Biochemist: A methionine sits in the middle of a helical patch on our target, an EthD domain-containing protein from Pseudomonadota, with charged side chains close by. The target sequence is MSVSYFIRYEGEPEDAERFFSHYRTQHAAIMRQYPGIRACKLHHPVPWNDPVNVNKDRVLVLAELVFDDIDALNGALNAEIRMMSREDFLNFPKIIDGKISHLAVETETVF

The starting nanobody, numbered sequentially rather than by an antibody scheme, is DVQLQASGGGSVQAGGSLRLSCVASQNIRDLEFMGWYRQVPGSQRERVALIFGDLKFIAGSVEGRFTISRDNAKNSIYLQMNNLKPEDSAVYYCRAFDGGVYWGQGTQVTVSS

In silico complex, binder last:
């Protein structure tokens, strides 16, 4: 069963175009070097309407790093290259009220 | 804001040693990482050494010669620079990250042949 590492970004970047451009180029180039990484997916919020009045979450973007299993994920997180990806946050534009949170999950397909 | 004070630069002959210090205004246990960068005029700053909790990075060009360390009680990190070479001459900067980005003022290192 594959394991995904989700990174949830909150806040308002001072320059959204530069934020995503940097992510897709320099930051992605670093993450491609993670041992065992299979994919990096950016999940951009979209506007939607729900006839049920649900609470809508507000995120800047939800990133997903895909691995074959938990050992592969843990190997990547402990690699030297992971320190370089954390350091690269110094190169992103400022995010007003920015918060970053992380979650590792195992995916189960129910149907 | 985190304020950073870098010191310990100076002039030394090739083969000599210097120890750089960077003191933070707040508890460095709350910082995700700290590190040293250097810059020669007209060039981009280059990474020299980083410390992330228990993990350390040393740039290949200074591996075996430079060592980074941390003293939580003094809210400080250090760069021990041994066997200095003229190409190590630069302004050295301390940086820190806790979600916000902080730079210290630089300290000049000059290595004469």
């Amino acid at each position: 069963m594959s394991v995904s590492y989700f990174i949830r970004y909150e806040g308002e970047p001072e320059d959204a175009e530069r934020f995503f451009s940097h992510y897709r180029t320099q930051h992605a180039a670093i993450m491609r070097q993670y041992p065992g990484i299979r994919a990096c997916k950016l999940h951009h919020p979209v506007p939607w309407n729900d006839p049920v009045n649900v609470n809508k979450d507000r995120v800047l973007v939800l990133a997903e790093l895909v691995f074959d299993d938990i050992d592969a994920l843990n190997g990547a997180l402990n690699a030297e290259i992971r320190m370089m990806s954390r350091e690269d946050f110094l190169n992103f534009p400022k995010i007003i009220d920015g918060k970053i949170s992380h979650l590792a999950v195992e995916t189960e397909t129910v149907f | 804001d985190v304020q950073l004070q870098a010191s310990g630069g100076g002039s030394v002959q090739a083969g000599g040693s210097l120890r750089l210090s960077c003191v933070a205004s707040q508890n460095i246990r709350d910082l995700e990482f700290m590190g040293w960068y250097r810059q020669v005029p007209g060039s981009q700053r280059e990474r020299v050494a980083l410390i992330f909790g228990d993990l350390k990075f040393i740039a290949g060009s200074v591996e075996g010669r430079f060592t980074i360390s941390r003293d939580n009680a003094k809210n400080s990190i250090y760069l021990q620079m041994n066997n200095l070479k003229p190409e190590d001459s630069a302004v050295y900067y301390c940086r820190a990250f806790d979600g916000g980005v902080y730079w210290g003022q630089g300290t000049q290192v000059t290595v004469s042949s």

How does it meet that patch?

Structural biologist: Every structure and binding outcome here is computed, and none is measured. The site lies within target residues 77 to 90; all other numbers we discuss belong to the nanobody. Its CDR2 covers the target's Met83, Glu32 pairs with Arg86, framework Tyr37 and Arg47 engage Glu87, and CDR3 rests against Leu90.

Biochemist: In CDR2, leucine 55 lies against the target's Met83. What does leucine 55 to asparagine do?

Structural biologist: It is predicted to improve binding, and this becomes the working design. Asn55 hydrogen-bonds to the target's Asn78, a polar partnership leucine cannot offer, which may explain the gain. The pose also shifts: Phe33 trades Leu90 for Met83, Phe52 reaches Asn78, and Arg47 pairs with Glu80, while Tyr37 loses its hydrogen bond to Glu87.

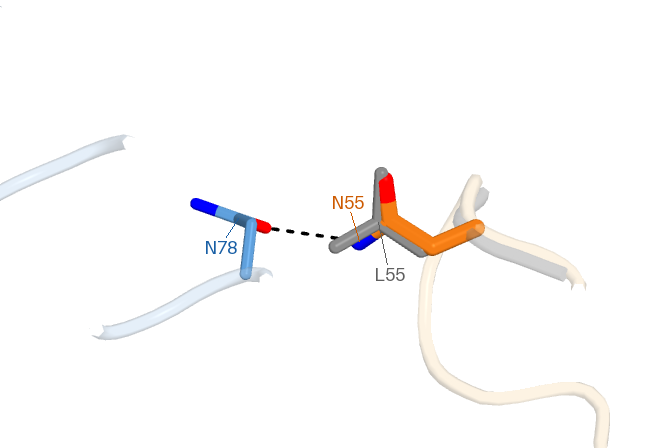
Leucine 55 to asparagine near Asn78, with the old binder overlaid on the new pose; old side chains are gray, new ones orange and target residues blue. Dashes in these pictures mark polar contacts in a single prediction; the text goes by what most predictions agree on, which may be fewer bonds.

Biochemist: What about phenylalanine 33 to methionine, asparagine 55 to histidine and valine 101 to tryptophan? Phe33 in CDR1 touches Met83 and Glu87, Asn55 holds Asn78, and Val101 in CDR3 meets Leu90.

Structural biologist: Together they are predicted to weaken binding greatly. No reliable pose emerges, and with three contact positions altered, I cannot single one out.

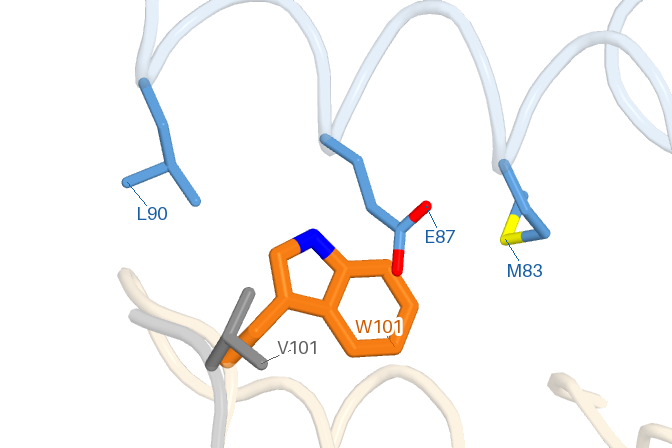
Valine 101 to tryptophan, overlaid on the earlier pose, with Met83, Glu87 and Leu90.

Biochemist: Take phenylalanine 57 to tyrosine, phenylalanine 97 to leucine and glycine 100 to alanine. Phe57 in CDR2 contacts Glu80. In CDR3, Phe97 spans Arg86, Glu87 and Leu90, and Gly100 grazes Leu90.

Structural biologist: This design is predicted to impair binding severely, and its placement is uncertain. Leucine may cover less of the helix than the ring does, but that substitution is not isolated.

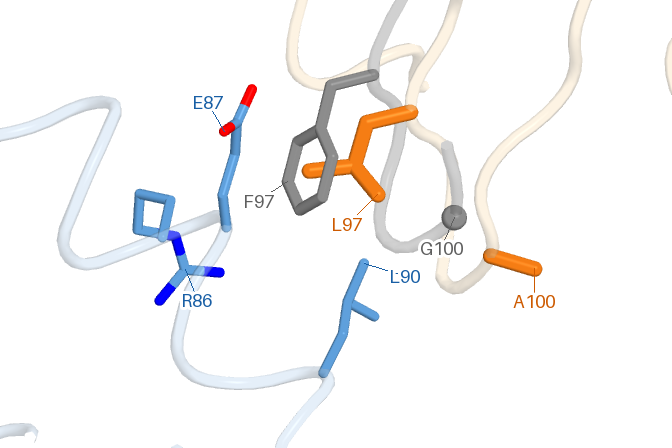
Phenylalanine 97 to leucine and glycine 100 to alanine, with Arg86, Glu87 and Leu90.

Biochemist: Suppose we pair asparagine 55 to leucine with glycine 99 to leucine. The first bonds to Asn78; the second, in CDR3, only brushes Leu90.

Structural biologist: Binding is predicted to weaken sharply, with no dependable pose. Leucine cannot keep the side-chain hydrogen bond, yet the starting nanobody docks with Leu55, so bulk at position 99 may add to the cost.

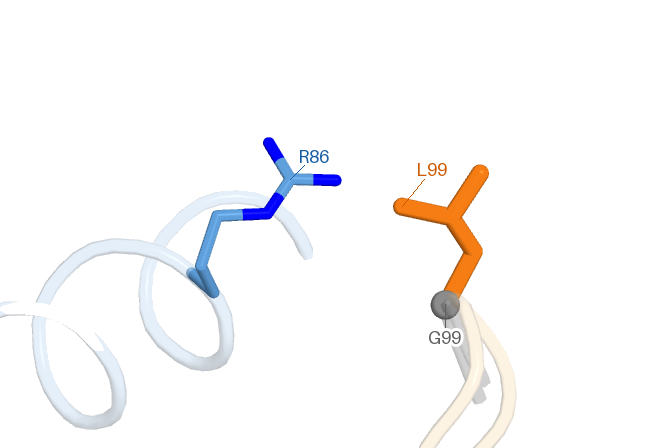
Glycine 99 to leucine, overlaid on the earlier pose, near Arg86.

Biochemist: And glycine 100 to alanine alone, at that faint contact with Leu90?

Structural biologist: It is predicted to leave binding about the same, so the working design stands. Ala100 still just skims Leu90, suggesting room for a methyl group but little to gain from it.

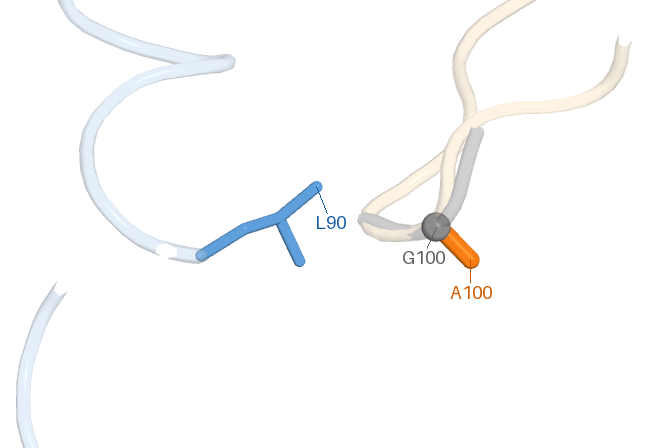
Glycine 100 to alanine beside Leu90.

Biochemist: How about phenylalanine 33 to leucine with phenylalanine 52 to alanine? Phe33 covers Met83 and Glu87, while Phe52 in CDR2 lies over Asn78, Ala79, Glu80 and Met83.

Structural biologist: The pair is predicted to impair binding heavily. There is no trustworthy complex to inspect, but shrinking two side chains around Met83 plausibly removes too much nonpolar packing.

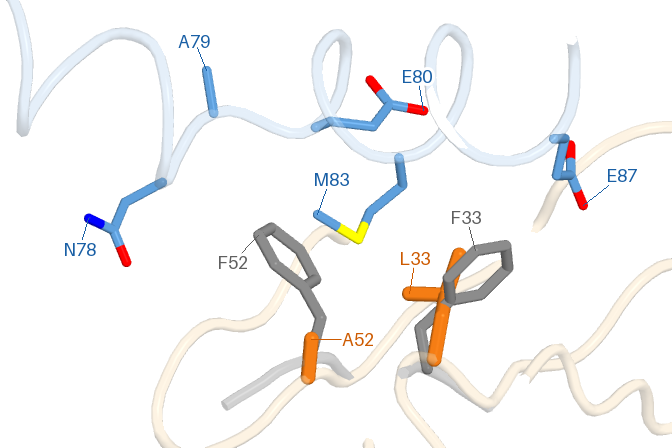
Phenylalanine 52 to alanine and phenylalanine 33 to leucine, overlaid on the earlier pose, with Asn78, Ala79, Glu80, Met83 and Glu87.

Biochemist: Phe97 sits against Arg86, Glu87 and Leu90. What happens with just phenylalanine 97 to tyrosine?

Structural biologist: That substitution is predicted to weaken binding, and the pose becomes uncertain. The only addition is a hydroxyl, which perhaps lacks space or a hydrogen-bonding partner there.

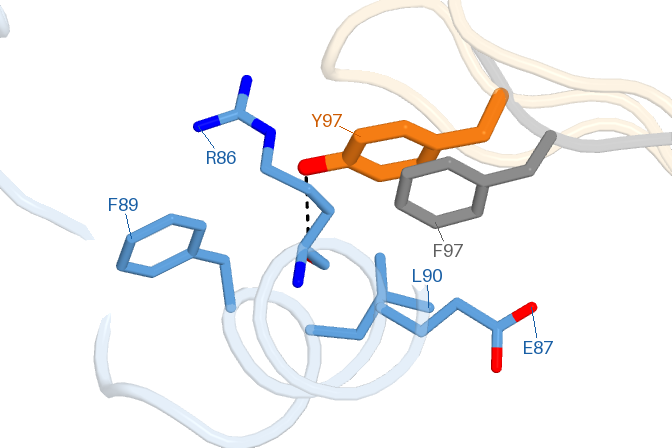
Phenylalanine 97 to tyrosine, with Arg86, Glu87, Phe89 and Leu90.

Biochemist: Consider phenylalanine 33 to glycine and asparagine 55 to aspartate, at the contacts with Met83 and Glu87 and with Asn78, respectively.

Structural biologist: They are predicted to impair binding substantially, leaving no convincing arrangement. Glycine removes the ring, and aspartate swaps a hydrogen-bond donor for a negative charge. Either could matter.

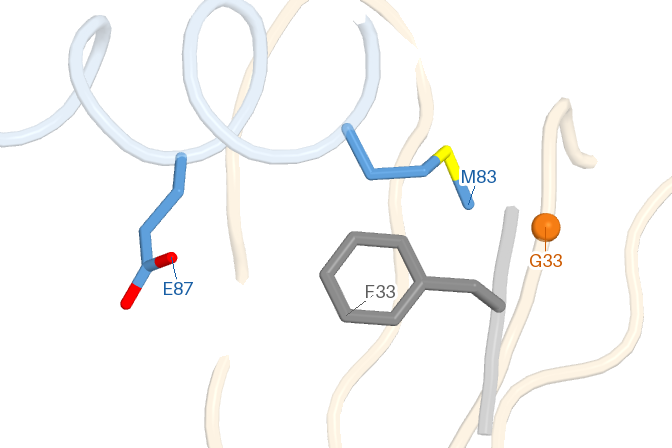
Phenylalanine 33 to glycine, with Met83 and Glu87.

Biochemist: What of phenylalanine 52 to methionine with aspartate 98 to asparagine? Phe52 touches Asn78, Ala79, Glu80 and Met83; Asp98 in CDR3 has no consistent partner.

Structural biologist: This combination is predicted to strengthen binding greatly and becomes the working design. Met52 fits against Asn78, Arg82 and Met83, and Phe57 gains Ala79 and Met83. A flexible chain may follow the helix better and make room for the neighbouring ring. Asn98 still has no stable contact, but losing a negative charge could also contribute.

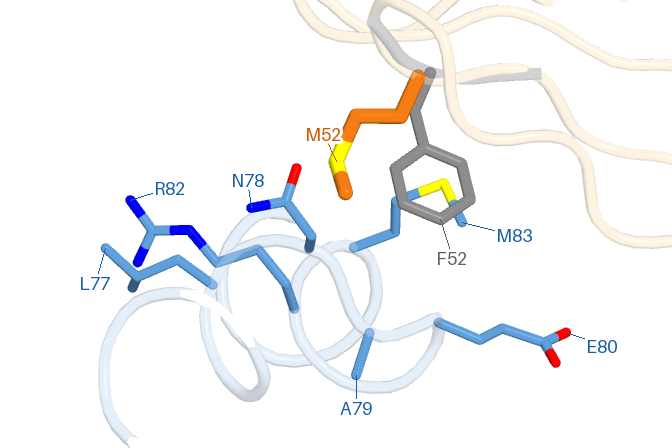
Phenylalanine 52 to methionine, with Asn78, Ala79, Glu80, Arg82 and Met83.

Biochemist: From there, what about methionine 52 to serine and phenylalanine 97 to tyrosine? Met52 contacts Asn78, Arg82 and Met83, and Phe97 still spans Arg86, Glu87 and Leu90.

Structural biologist: Binding is predicted to weaken markedly, and no pose is credible. Tyr97 is already unfavorable alone, and serine is probably too short to replace methionine's packing.

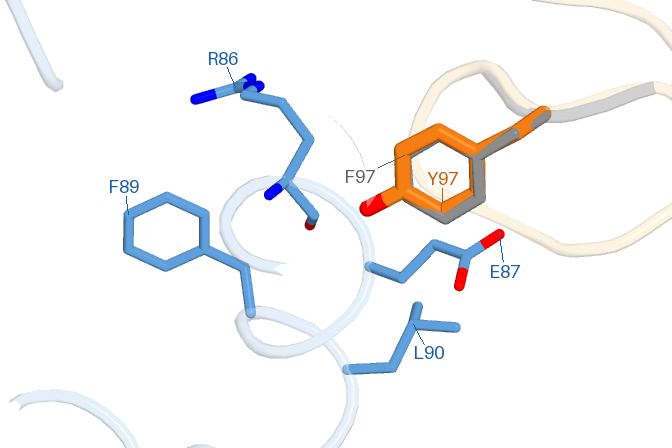
Phenylalanine 97 to tyrosine, overlaid on the earlier pose, with Arg86, Glu87, Phe89 and Leu90.

Biochemist: And glutamate 32 to arginine, methionine 52 to leucine and phenylalanine 97 to tyrosine? Glu32 in CDR1 forms a salt bridge with Arg86; the others have the contacts I just gave.

Structural biologist: The three are predicted to impair binding badly, with the docking unresolved. Arg32 would put like charges together, but with Tyr97 also present, neither its effect nor Leu52's can be separated.

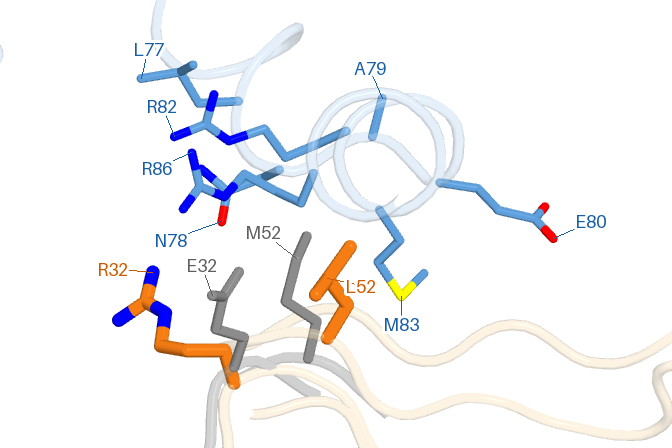
Methionine 52 to leucine and glutamate 32 to arginine, overlaid on the earlier pose, with Asn78, Arg82, Met83 and Arg86.

Biochemist: Take lysine 56 to threonine, arginine 95 to tyrosine and glycine 100 to alanine. Lys56 in CDR2 has no regular contact, Arg95 in CDR3 forms a salt bridge with Glu87, and Gly100 grazes Leu90.

Structural biologist: These are predicted to improve binding, and all three enter the working design. Tyr95 hydrogen-bonds to Glu87, Thr56 makes no lasting contact, Ala100 skims Leu90, and Arg47 loses its bridge to Glu80. Since Arg47 also pairs with Glu87, a neutral donor may suit position 95 better than a second positive charge, though the credit cannot be divided.

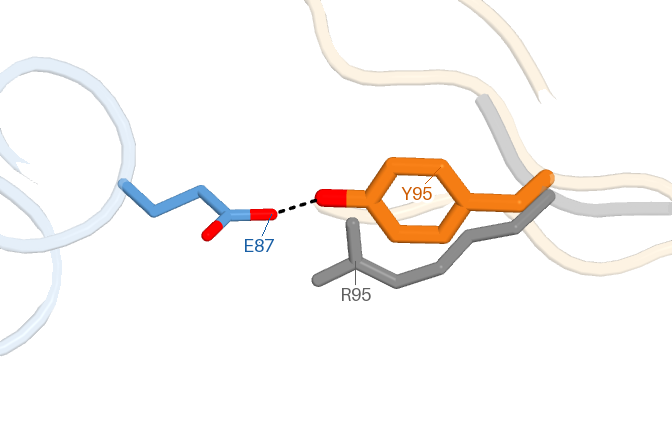
Arginine 95 to tyrosine beside Glu87.

Biochemist: What about methionine 52 to phenylalanine and tyrosine 95 to arginine? Met52 lies on Asn78, Arg82 and Met83, and Tyr95 bonds to Glu87.

Structural biologist: Restoring those starting residues is predicted to weaken binding. Phe52 regains Ala79 and Glu80 but misses Arg82, and Phe57 loses Ala79 and Met83. Arg95 pairs with Glu87, while Arg47 leaves it for Glu80 and Met84. This supports Met52 and Tyr95 as a pair, without ranking them.

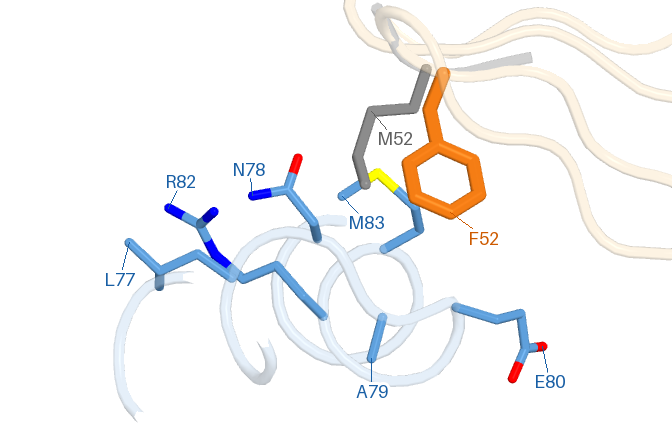
Methionine 52 to phenylalanine, with Asn78, Ala79, Glu80, Arg82 and Met83.

Biochemist: Consider asparagine 55 to histidine, phenylalanine 57 to leucine and tyrosine 95 to phenylalanine. Asn55 bonds to Asn78, Phe57 covers Ala79, Glu80 and Met83, and Tyr95 bonds to Glu87.

Structural biologist: The set is predicted to impair binding strongly, and the pose moves. His55 keeps the Asn78 hydrogen bond and touches Met83, Leu57 loses Ala79, and Phe95, lacking a hydroxyl, rests on Leu90. Tyr37 picks up the bond to Glu87, but Phe33 and Leu50 slip off Met83, and Met52 off Asn78. That rearranged packing may be the cost.

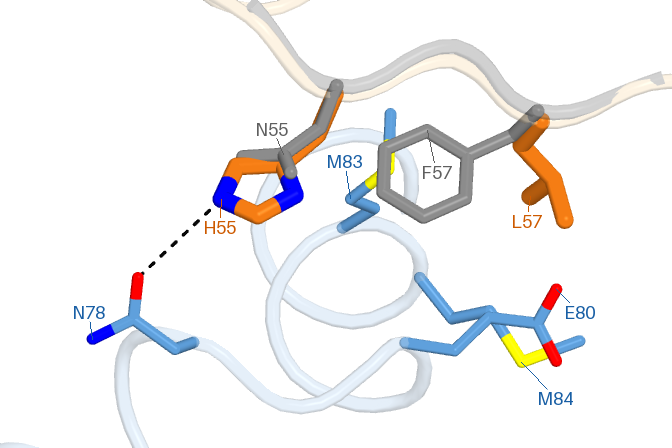
Phenylalanine 57 to leucine and asparagine 55 to histidine, with the old binder overlaid on the new pose, near Asn78, Glu80, Met83 and Met84.

Biochemist: How do phenylalanine 57 to lysine and glycine 99 to proline fare? Phe57 covers Ala79, Glu80 and Met83, and Gly99 brushes Leu90.

Structural biologist: They are predicted to weaken binding drastically, with no secure placement. Lysine might reach Glu80 but gives up the ring's broad surface, and proline could distort CDR3.

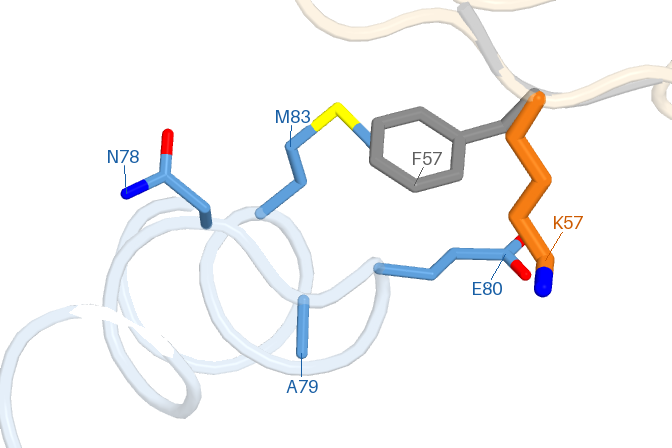
Phenylalanine 57 to lysine, overlaid on the earlier pose, with Asn78, Ala79, Glu80 and Met83.

Biochemist: And glutamate 32 to aspartate with leucine 50 to serine? Glu32 pairs with Arg86, and Leu50 in CDR2 presses on Met83.

Structural biologist: This design is predicted to impair binding severely and finds no reliable pose. Aspartate keeps the charge but may fall short of Arg86, while serine strips nonpolar surface from beside Met83.

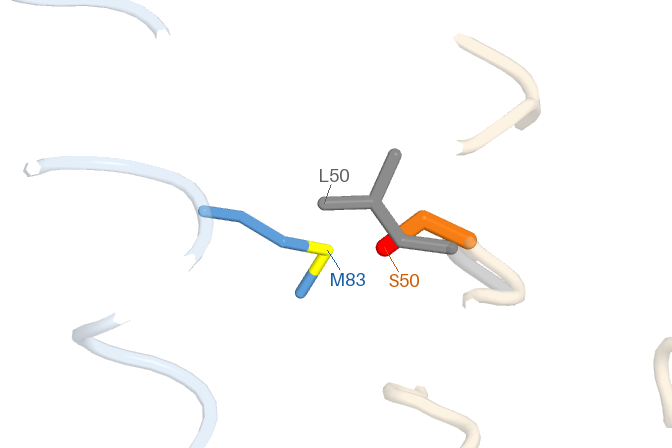
Leucine 50 to serine, overlaid on the earlier pose, beside Met83.

Biochemist: Which design comes out best overall?

Structural biologist: The one carrying Met52, Asn55, Thr56, Tyr95, Asn98 and Ala100. It is predicted to bind far better than the start, though its interface is modelled with only moderate confidence. Its sequence is DVQLQASGGGSVQAGGSLRLSCVASQNIRDLEFMGWYRQVPGSQRERVALIMGDNTFIAGSVEGRFTISRDNAKNSIYLQMNNLKPEDSAVYYCYAFNGAVYWGQGTQVTVSS

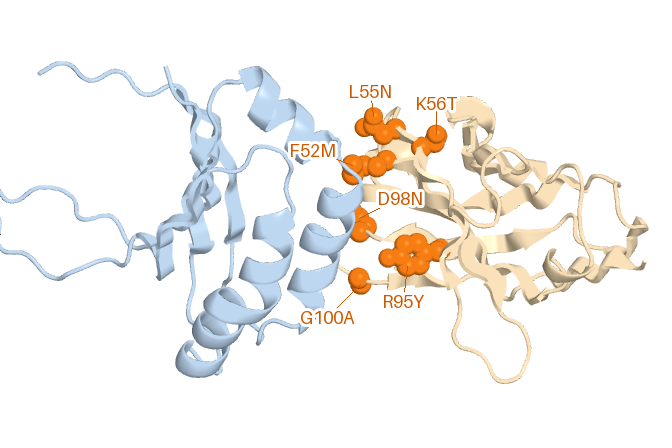
The whole final complex, with the target pale blue, the binder pale orange and side chains that differ from the start as orange spheres.

Biochemist: So what does this target want from a binder?

Structural biologist: The predictions favor a nonpolar cluster around the target's Met83, built from Phe33, Leu50, a flexible Met52 and an aromatic Phe57. Around it, they favor matched polar partners: Asn55 for Asn78, Glu32 for Arg86, and Arg47 with Tyr95 for Glu87. Phe97 supplies a plain ring against Arg86, Glu87 and Leu90.

They disfavor a hydroxyl on that ring. Less certainly, because those substitutions come in combinations, they argue against small or charged residues in the Met83 cluster, shortening Glu32 or reversing its charge, and replacing Gly99 with leucine or proline.